Side-chain swaps in a minibinder against an EthD family reductase

The target is an EthD family reductase from Actinomycetes.

Target sequence: MIKVVAVIRRKPGLSREEFLRFWQEEHPALVLALPGLRGYRQNPAVEHRKQWPWDGSAELWFDDVRAVKAAFDSPEAGPLRAHEEHFIEALEWFLASETELLPPTPTA

Starting binder sequence: QKKKKKEKKYLIDKIEDFVELLIEYMKIFAKSFKKLVKMKKKKKKGGGEEAEELEIKLEIMFKFIFKPFKRLRELLQKLAEVEKQQ

Folding the sequences together gives this model.
């Protein structure tokens, strides 16, 4: 299984609240429409007095690199990219394999 | 006055963006639902792992369908307030 790891920075002039509404409320259905998507996680940067270099990261799981290409070459990627233009200034990504050494403890 | 006109244009543009988003949501939901119905017709008992996965995705998508309507109502209320101050 291959993971797309993306980091994003919001457009200038967007508040953190506005950015999170675009990303966490509007964006997920467009991502879930991608063919071959096996998992999806958003990691918003927590509020802090330190200025973070990014506003958050996203993780998307696929079976393999060919599945990633097929998803992002699909018609479903069009509305996804168009929506990103409303709130993302910068996006950088890489493909990753994952080794889980200590699983996160589930909350409650 | 000039600030008020800019705020009105901003709200109208955001309302238009939201209407476009709602249209895309309806397209995605309709396409995904048709695909699920087709998968269930081809498979008897037990469904497929693929069909079950699509059901989960549709359930998650459905939770988002009402948020755009609530947001649109909020934007329309804000626009009405701006026009009221004329």
């Amino acid at each position: 299984m291959i993971k797309v790891v993306a980091v994003i920075r919001r457009k200038p002039g967007l508040s953190r609240e506005e950015f999170l509404r675009f990303w966490q409320e509007e964006h997920p259905a467009l991502v879930l429409a991608l063919p071959g998507l096996r998992g999806y996680r958003q990691n918003p940067a927590v509020e802090h007095r330190k200025q973070w270099p990014w506003d958050g990261s996203a993780e998307l799981w696929f079976d393999d690199v060919r599945a990633v290409k097929a998803a992002f070459d699909s018609p479903e990627a069009g509305p996804l990219r168009a929506h990103e233009e409303h709130f993302i200034e910068a996006l950088e990504w890489f493909l990753a394999s994952e080794t889980e050494l200590l699983p996160p403890t589930p909350t409650a | 006055q000039k600030k008020k006109k800019k705020e009105k244009k901003y709200l109208i543009d955001k309302i238009e963006d939201f209407v476009e988003l709602l249209i895309e949501y309806m397209k995605i939901f309709a396409k995904s639902f048709k695909k699920l119905v087709k998968m269930k017709k081809k498979k008897k008992k037990g469904g497929g792992e693929e069909a079950e996965e699509l059901e989960i995705k549709l359930e998650i998508m459905f939770k988002f369908i009402f948020k755009p309507f609530k947001r649109l109502r909020e934007l329309l209320q804000k626009l009405a307030e701006v026009e009221k101050q004329q």

All the structures and outcomes here are computed predictions, and none has been measured in the lab.

1. The first candidate applies Tyr10Phe/Asp17Leu/Leu21Lys/Lys31Gln to the starting binder, which is the reference until something improves on it. In the binder's first helix, Tyr10 grazes target Glu18, Asp17 rests on target His86, Leu21 lies against target Glu26, and Lys31 forms a salt bridge with target Glu76. The candidate is less likely to bind, by the model, and is dropped. It cannot be placed reliably on the target, so there are no new contacts to explain the result.

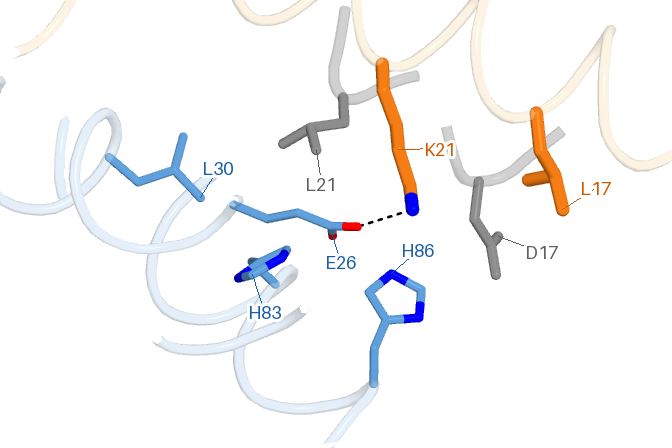
Leu21Lys and Asp17Leu near target Glu26, Leu30, His83 and His86, with old side chains in gray, new ones in orange and target residues in blue. Dashes in these pictures mark polar contacts in a single prediction; a bond that most other predictions lack is treated as absent in the text.

2. Glu24Phe/Lys31His replaces a glutamate lying against target Pro79 and the lysine paired with target Glu76. Predicted binding is about the same, so the reference stays. Phe24 covers both of those target residues, while His31 makes no lasting contact. Elsewhere, binder Arg71 picks up target Phe22 and Glu26, but binder Leu21 and Ile28 lose target Glu26 and Leu30, respectively. The gains and losses may simply cancel.

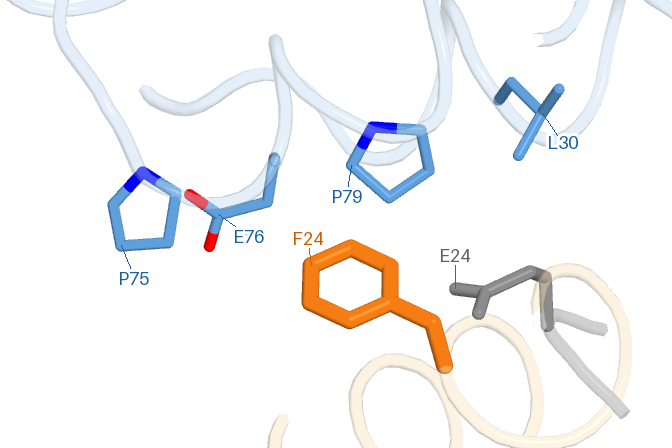
Glu24Phe beside target Leu30, Pro75, Glu76 and Pro79.

3. Phe64Ser removes a ring in the binder's second helix that sits on target Glu25 and Pro28. The complex is predicted to be about as stable as before, and the swap is not kept. Serine only brushes target Glu25 and Ala29, which suggests that the ring's contacts are worth little in this design, despite its size.

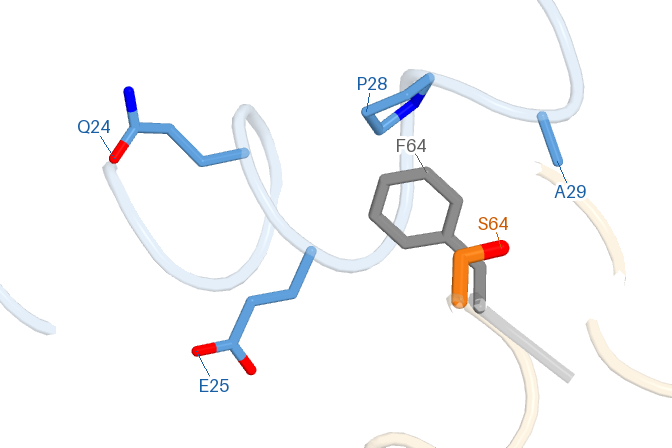
Phe64Ser with target Gln24, Glu25, Pro28 and Ala29.

4. Leu21Asn/Glu24Pro changes the first-helix residues that touch target Glu26 and Pro79, respectively. This candidate is expected to be a weaker binder and is set aside. Its position on the target is uncertain, so any explanation rests on general chemistry. Proline lacks the backbone NH needed for a helical hydrogen bond, and asparagine favors helices less than leucine does, so either could unsettle the helix.

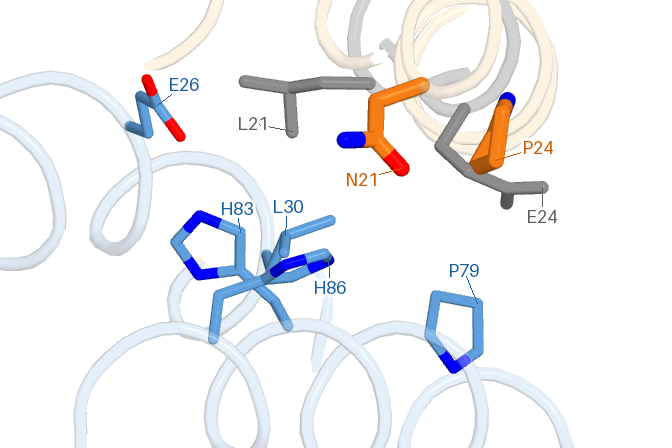
Leu21Asn and Glu24Pro near target Glu26, Leu30, Pro79, His83 and His86.

5. In Asp17Met/Glu53Asp, the outgoing aspartate touches target His86, while the glutamate lies along target Arg38 and forms a salt bridge with it. The pair is predicted to destabilize the complex and is discarded. Met17 keeps target His86 and adds target Phe22, but Asp53 hardly reaches the arginine. Aspartate has the same charge on a chain one carbon shorter, so lost reach is a plausible cause, though the methionine may contribute.

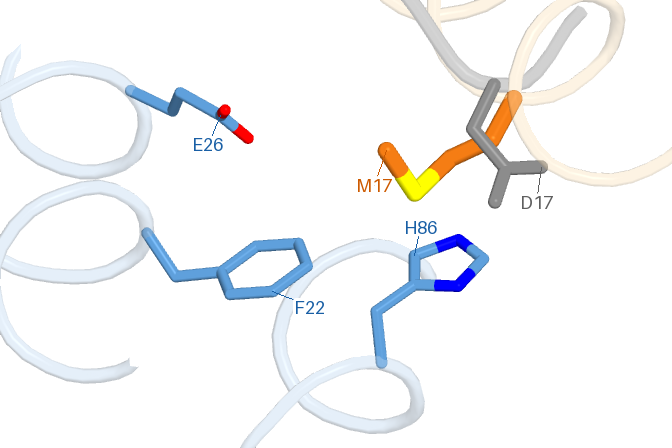
Asp17Met with target Phe22, Glu26 and His86.

6. Ala51Ile/Pro68Asn alters two second-helix residues, neither in steady contact with the target. The result is expected to be a much stronger binder and becomes the reference. Ile51 still makes no lasting contact, but Asn68 hydrogen-bonds to the backbone of target Glu25. Replacing proline may both regularize the helix and supply a donor for that bond. Since the swaps come together, an indirect benefit from Ile51 remains possible.

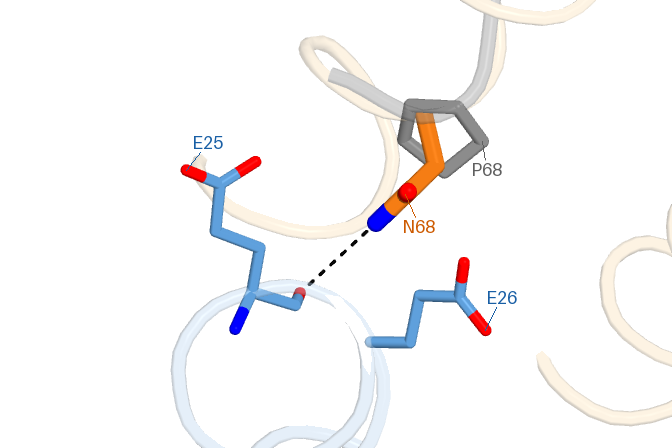
Pro68Asn beside target Glu25 and Glu26.

7. Ile28Leu reshapes a first-helix side chain that sits against target Leu30 and Ala33. The swap is predicted to stabilize the complex and is carried forward. Leu28 keeps both contacts and also reaches target Glu76, against which binder Lys31 now settles, although binder Met61 loses target Ala33. Moving the branch one carbon away from the backbone probably suits both the helix and the shape of this patch.

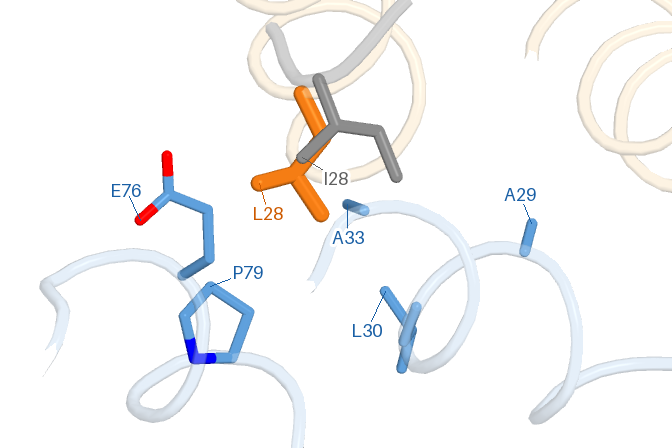
Ile28Leu among target Ala29, Leu30, Ala33, Glu76 and Pro79.

8. Next is Tyr25Leu/Leu28Ala/Glu53Asn/Ile60Arg. Binder Tyr25 hydrogen-bonds to the backbone of target Glu26 and covers target Ala29 and Leu30, while Leu28 touches target Leu30, Ala33 and Glu76. Glu53 pairs with target Arg38, and Ile60 rests on target Leu32. By the model, this candidate is far less likely to bind, and the reference stands. Leu25 retains the nonpolar contacts without the hydrogen bond, while Ala28, Asn53 and Arg60 merely skim target Ala33, Arg38 and Leu32, respectively. Looser packing along both helices is the likely cost.

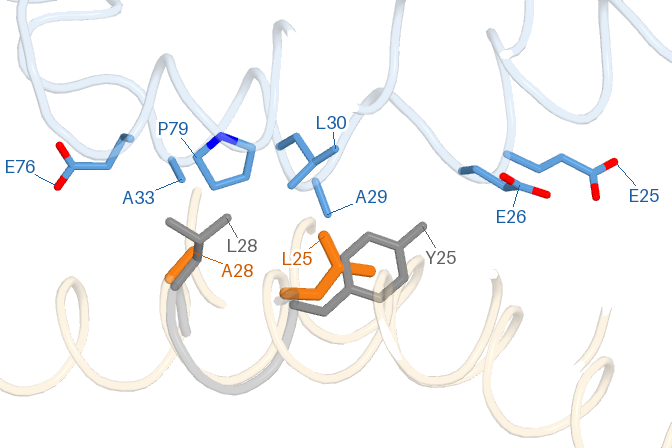
Tyr25Leu and Leu28Ala with target residues including Glu26, Ala29, Leu30, Ala33 and Glu76.

9. Ile12Lys/Phe18Lys/Glu53Leu/Ile60Leu also spans both helices. Ile12 has no steady partner, Phe18 leans on target Glu26, Glu53 pairs with target Arg38, and Ile60 touches target Leu32. The candidate is more likely to bind, by the model, and all four swaps enter the reference. Lys18 forms a salt bridge with target Glu26, plausibly a better match for an acid than a phenyl ring is. Leu53 lies along target Arg38, whose salt bridge passes to binder Glu50. Leu60 keeps target Leu32, now also touched by binder Phe64, and Lys12 stays off the interface. No single swap can be given the credit.

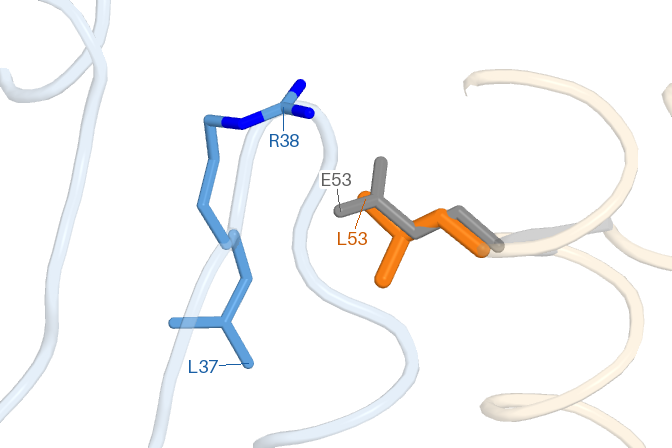
Glu53Leu next to target Leu37 and Arg38.

10. The next candidate carries Lys14Glu/Lys31Ser/Leu60Phe/Phe64Arg. Beforehand, Lys14 grazes target Phe22, Lys31 pairs with target Glu76, Leu60 touches target Leu32, and Phe64 spans target Glu25, Pro28 and Leu32. The set is predicted to destabilize the complex severely and is dropped. Glu14 loses contact, and Ser31 and Arg64 only brush the surface. Phe60 does cover target Pro28 and Leu32, and binder Lys35 takes over the bridge to target Glu76, but binder Lys67 leaves target Glu25. The combined losses probably outweigh these replacements.

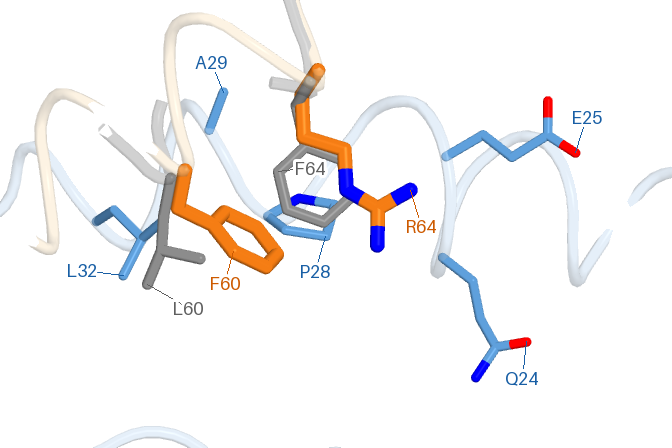
Phe64Arg and Leu60Phe facing target Gln24, Glu25, Pro28, Ala29 and Leu32.

11. Lys18Arg exchanges the lysine paired with target Glu26 for another positive residue. It is expected to give a weaker binder, so lysine stays. Arg18 keeps the salt bridge and even adds packing against that glutamate, so the contacts do not explain the loss. One possibility is that its broader charged group sits less comfortably near target Arg21.

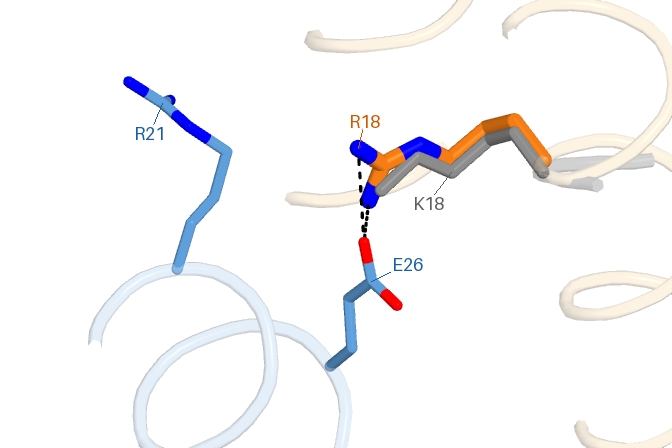
Lys18Arg with target Arg21 and Glu26.

12. Phe64Val/Arg71His replaces the ring over target Glu25, Pro28 and Leu32, plus an arginine that bridges to target Glu25 while sitting near the like charge of target Arg21. Predicted binding is essentially unchanged, and neither swap is adopted. Val64 touches target Ala29, and His71 just brushes target Arg21. The ring again looks dispensable, and reduced repulsion may offset the lost salt bridge.

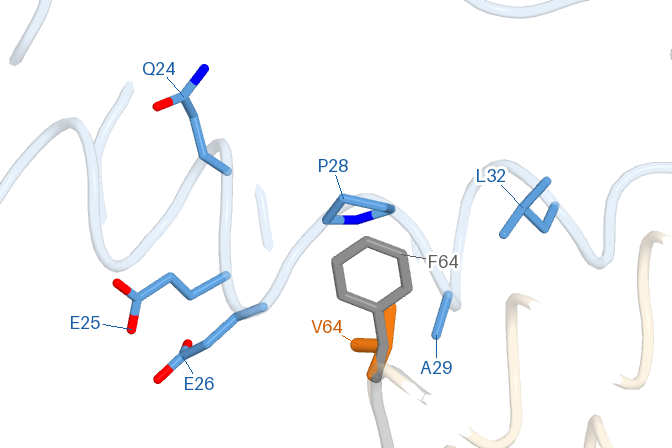
Phe64Val with target residues including Glu25, Pro28, Ala29 and Leu32.

13. Arg71His now comes alone, removing the same arginine near target Arg21 and Glu25. By the model, the candidate is about as likely to bind as the reference, which is retained. His71 rests against target Glu25 without a salt bridge. Histidine is mostly neutral, so it probably gives up an attraction and a repulsion together. This also suggests that it masks no large effect of Val64 in the previous candidate.

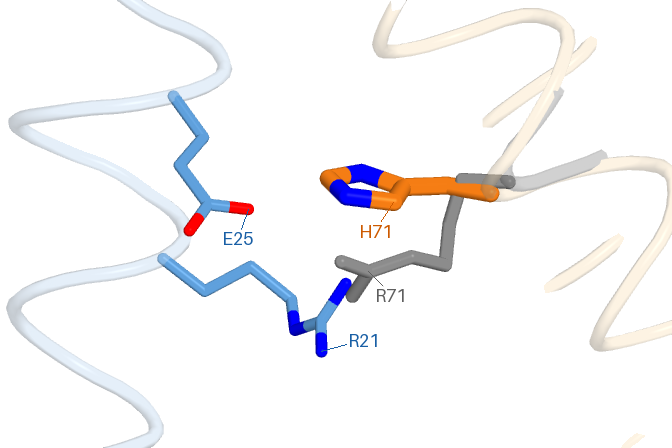
Arg71His near target Arg21 and Glu25.

14. Asp13Gln removes a negative charge from a first-helix position with no steady target contact. The predicted stability of the complex holds level, and the reference stays. Gln13 finds no partner either, which probably explains why its charge matters little.

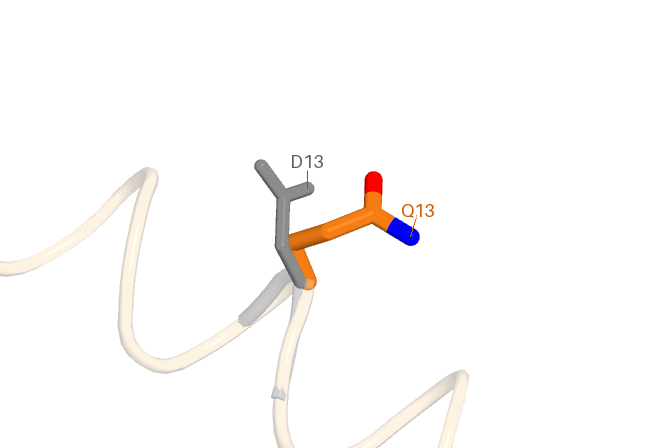
Asp13Gln, with no target residue close enough to be drawn.

15. Tyr25Ile replaces the tyrosine that covers target Ala29 and Leu30 and hydrogen-bonds to the backbone of target Glu26. The candidate is expected to bind about equally well and is not taken forward. Ile25 touches only target Ala29, while binder Leu28 and Lys31 lose packing against target Leu30 and Glu76, respectively. The contacts do not explain this tolerance, but it hints that losing tyrosine is not the main problem in candidate 8.

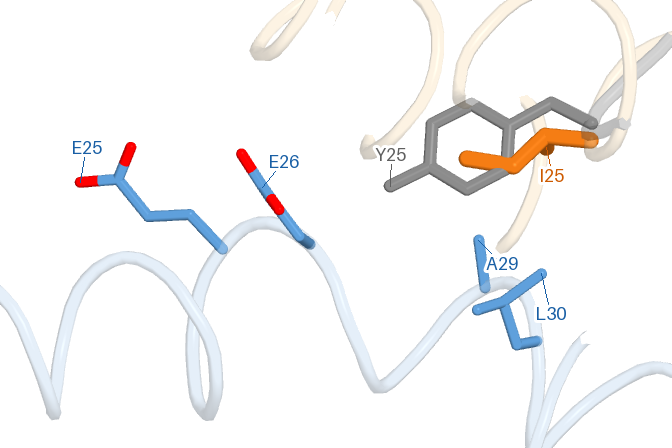
Tyr25Ile beside target Glu25, Glu26, Ala29 and Leu30.

16. Lys78Glu reverses a charge late in the second helix, where the lysine has no lasting contact with the target. Predicted binding is much the same, so lysine is retained. Glu78 also stays clear of the target, presumably too far away for the reversal to matter.

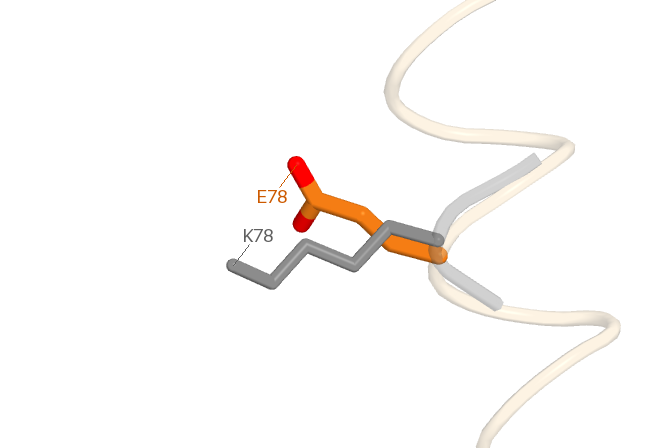
Lys78Glu, with no target residue within drawing range.

17. Lys14Glu/Lys18Arg/Leu28Met/Met61Ile changes two lysines and two nonpolar residues. Lys14 grazes target Phe22, and Lys18 pairs with target Glu26. Leu28 touches target Leu30, Ala33 and Glu76, and Met61 covers target Leu32 and Ala33 in the current reference. A much weaker binder is expected, and the set is discarded. Glu14 loses contact, while Arg18 keeps its bridge but approaches the positive target Arg21. Met28 trades target Glu76 for Ala29, Ile61 trades target Ala33 for Ala29, and binder Lys31 loses its packing on target Glu76. Lys18Arg is unfavorable alone, so it probably explains part of the drop, with the other swaps adding to it.

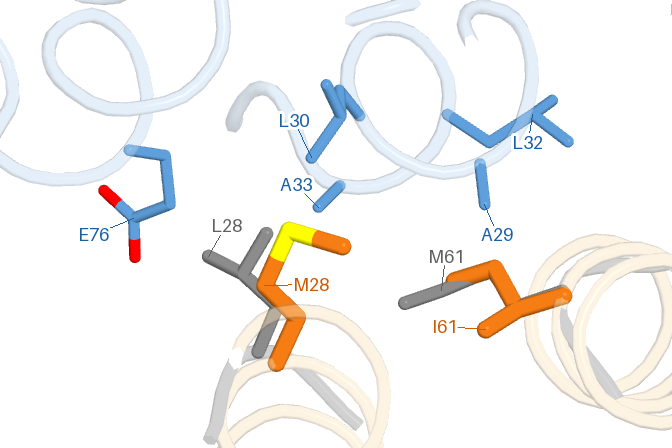
Leu28Met and Met61Ile around target Ala29, Leu30, Leu32, Ala33 and Glu76.

18. Leu21Tyr/Phe64Ile replaces the leucine on target Glu26 and Leu30 and the ring on target Glu25, Pro28 and Leu32. The pair is predicted to destabilize the complex greatly and is not kept. Tyr21 keeps target Glu26, leaves Leu30 and reaches His83 and His86, hydrogen-bonding to the latter. Ile64 sits on target Pro28 and Ala29. Binder Tyr25 gains packing, while binder Lys31 and Lys67 lose theirs. Since position 64 tolerates serine and valine, the bulky Tyr21 is the likelier cause despite its added contacts, though it is not tested alone.

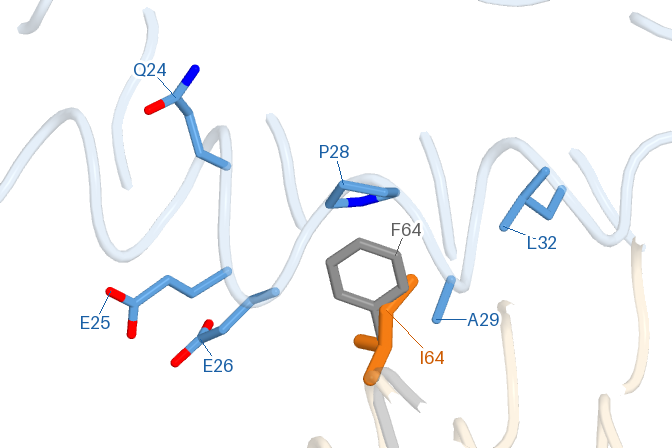
Phe64Ile with target residues including Glu25, Pro28, Ala29 and Leu32.

19. Lys38Arg changes a lysine near the end of the binder's first helix that has no steady target partner. The candidate is about as likely to bind as before, by the model, and the reference stands. The arginine makes no lasting contact either, so preserving the charge away from the interface probably changes little.

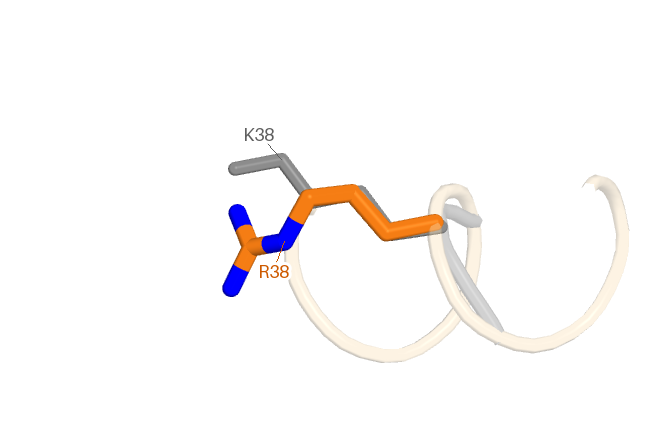
Binder swap Lys38Arg, with no target residue near enough to be shown.

The best design overall is candidate 9, which carries Ile12Lys/Phe18Lys/Ile28Leu/Ala51Ile/Glu53Leu/Ile60Leu/Pro68Asn relative to the start. It is expected to be a much stronger binder than the starting design, and its interface is predicted with confidence.

Final binder sequence: QKKKKKEKKYLKDKIEDKVELLIEYMKLFAKSFKKLVKMKKKKKKGGGEEIELLEIKLELMFKFIFKNFKRLRELLQKLAEVEKQQ

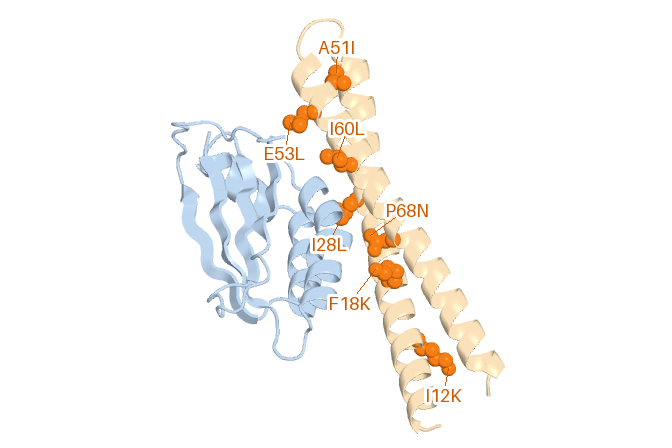
The whole final complex, with the target in pale blue, the binder in pale orange and side chains that differ from the start as orange spheres.

The predictions favor a binder that lays two helices over the target stretch from Glu25 to Ala33, with nonpolar side chains at the center. Binder Leu21, Tyr25, Leu28, Leu60 and Met61 cover target Ala29, Leu30, Leu32 and Ala33. Leucine over isoleucine at position 28 is the one gain traced to a single swap. The largest gain comes with Asn68, which replaces a helical proline and bonds to the backbone of target Glu25, though it arrives together with Ile51.

Around that center, the favored design pairs binder Lys18 with target Glu26 and binder Lys31 with target Glu76. Target Arg38 appears to want a neighbor that can lie along it, such as glutamate or leucine at binder position 53, with binder Glu50 supplying the charge in the leucine's case. Binder positions 25, 64 and 71 accept some substitutions despite their contacts, and the swaps at 13, 38 and 78 make little predicted difference.

The predictions argue directly against arginine at binder position 18. With less certainty, because those swaps come in groups, they also disfavor proline within the helices, lysine, asparagine or tyrosine at 21, alanine or methionine at 28, short polar residues at 53, and arginine at 60 or 64 beside the target's nonpolar patch.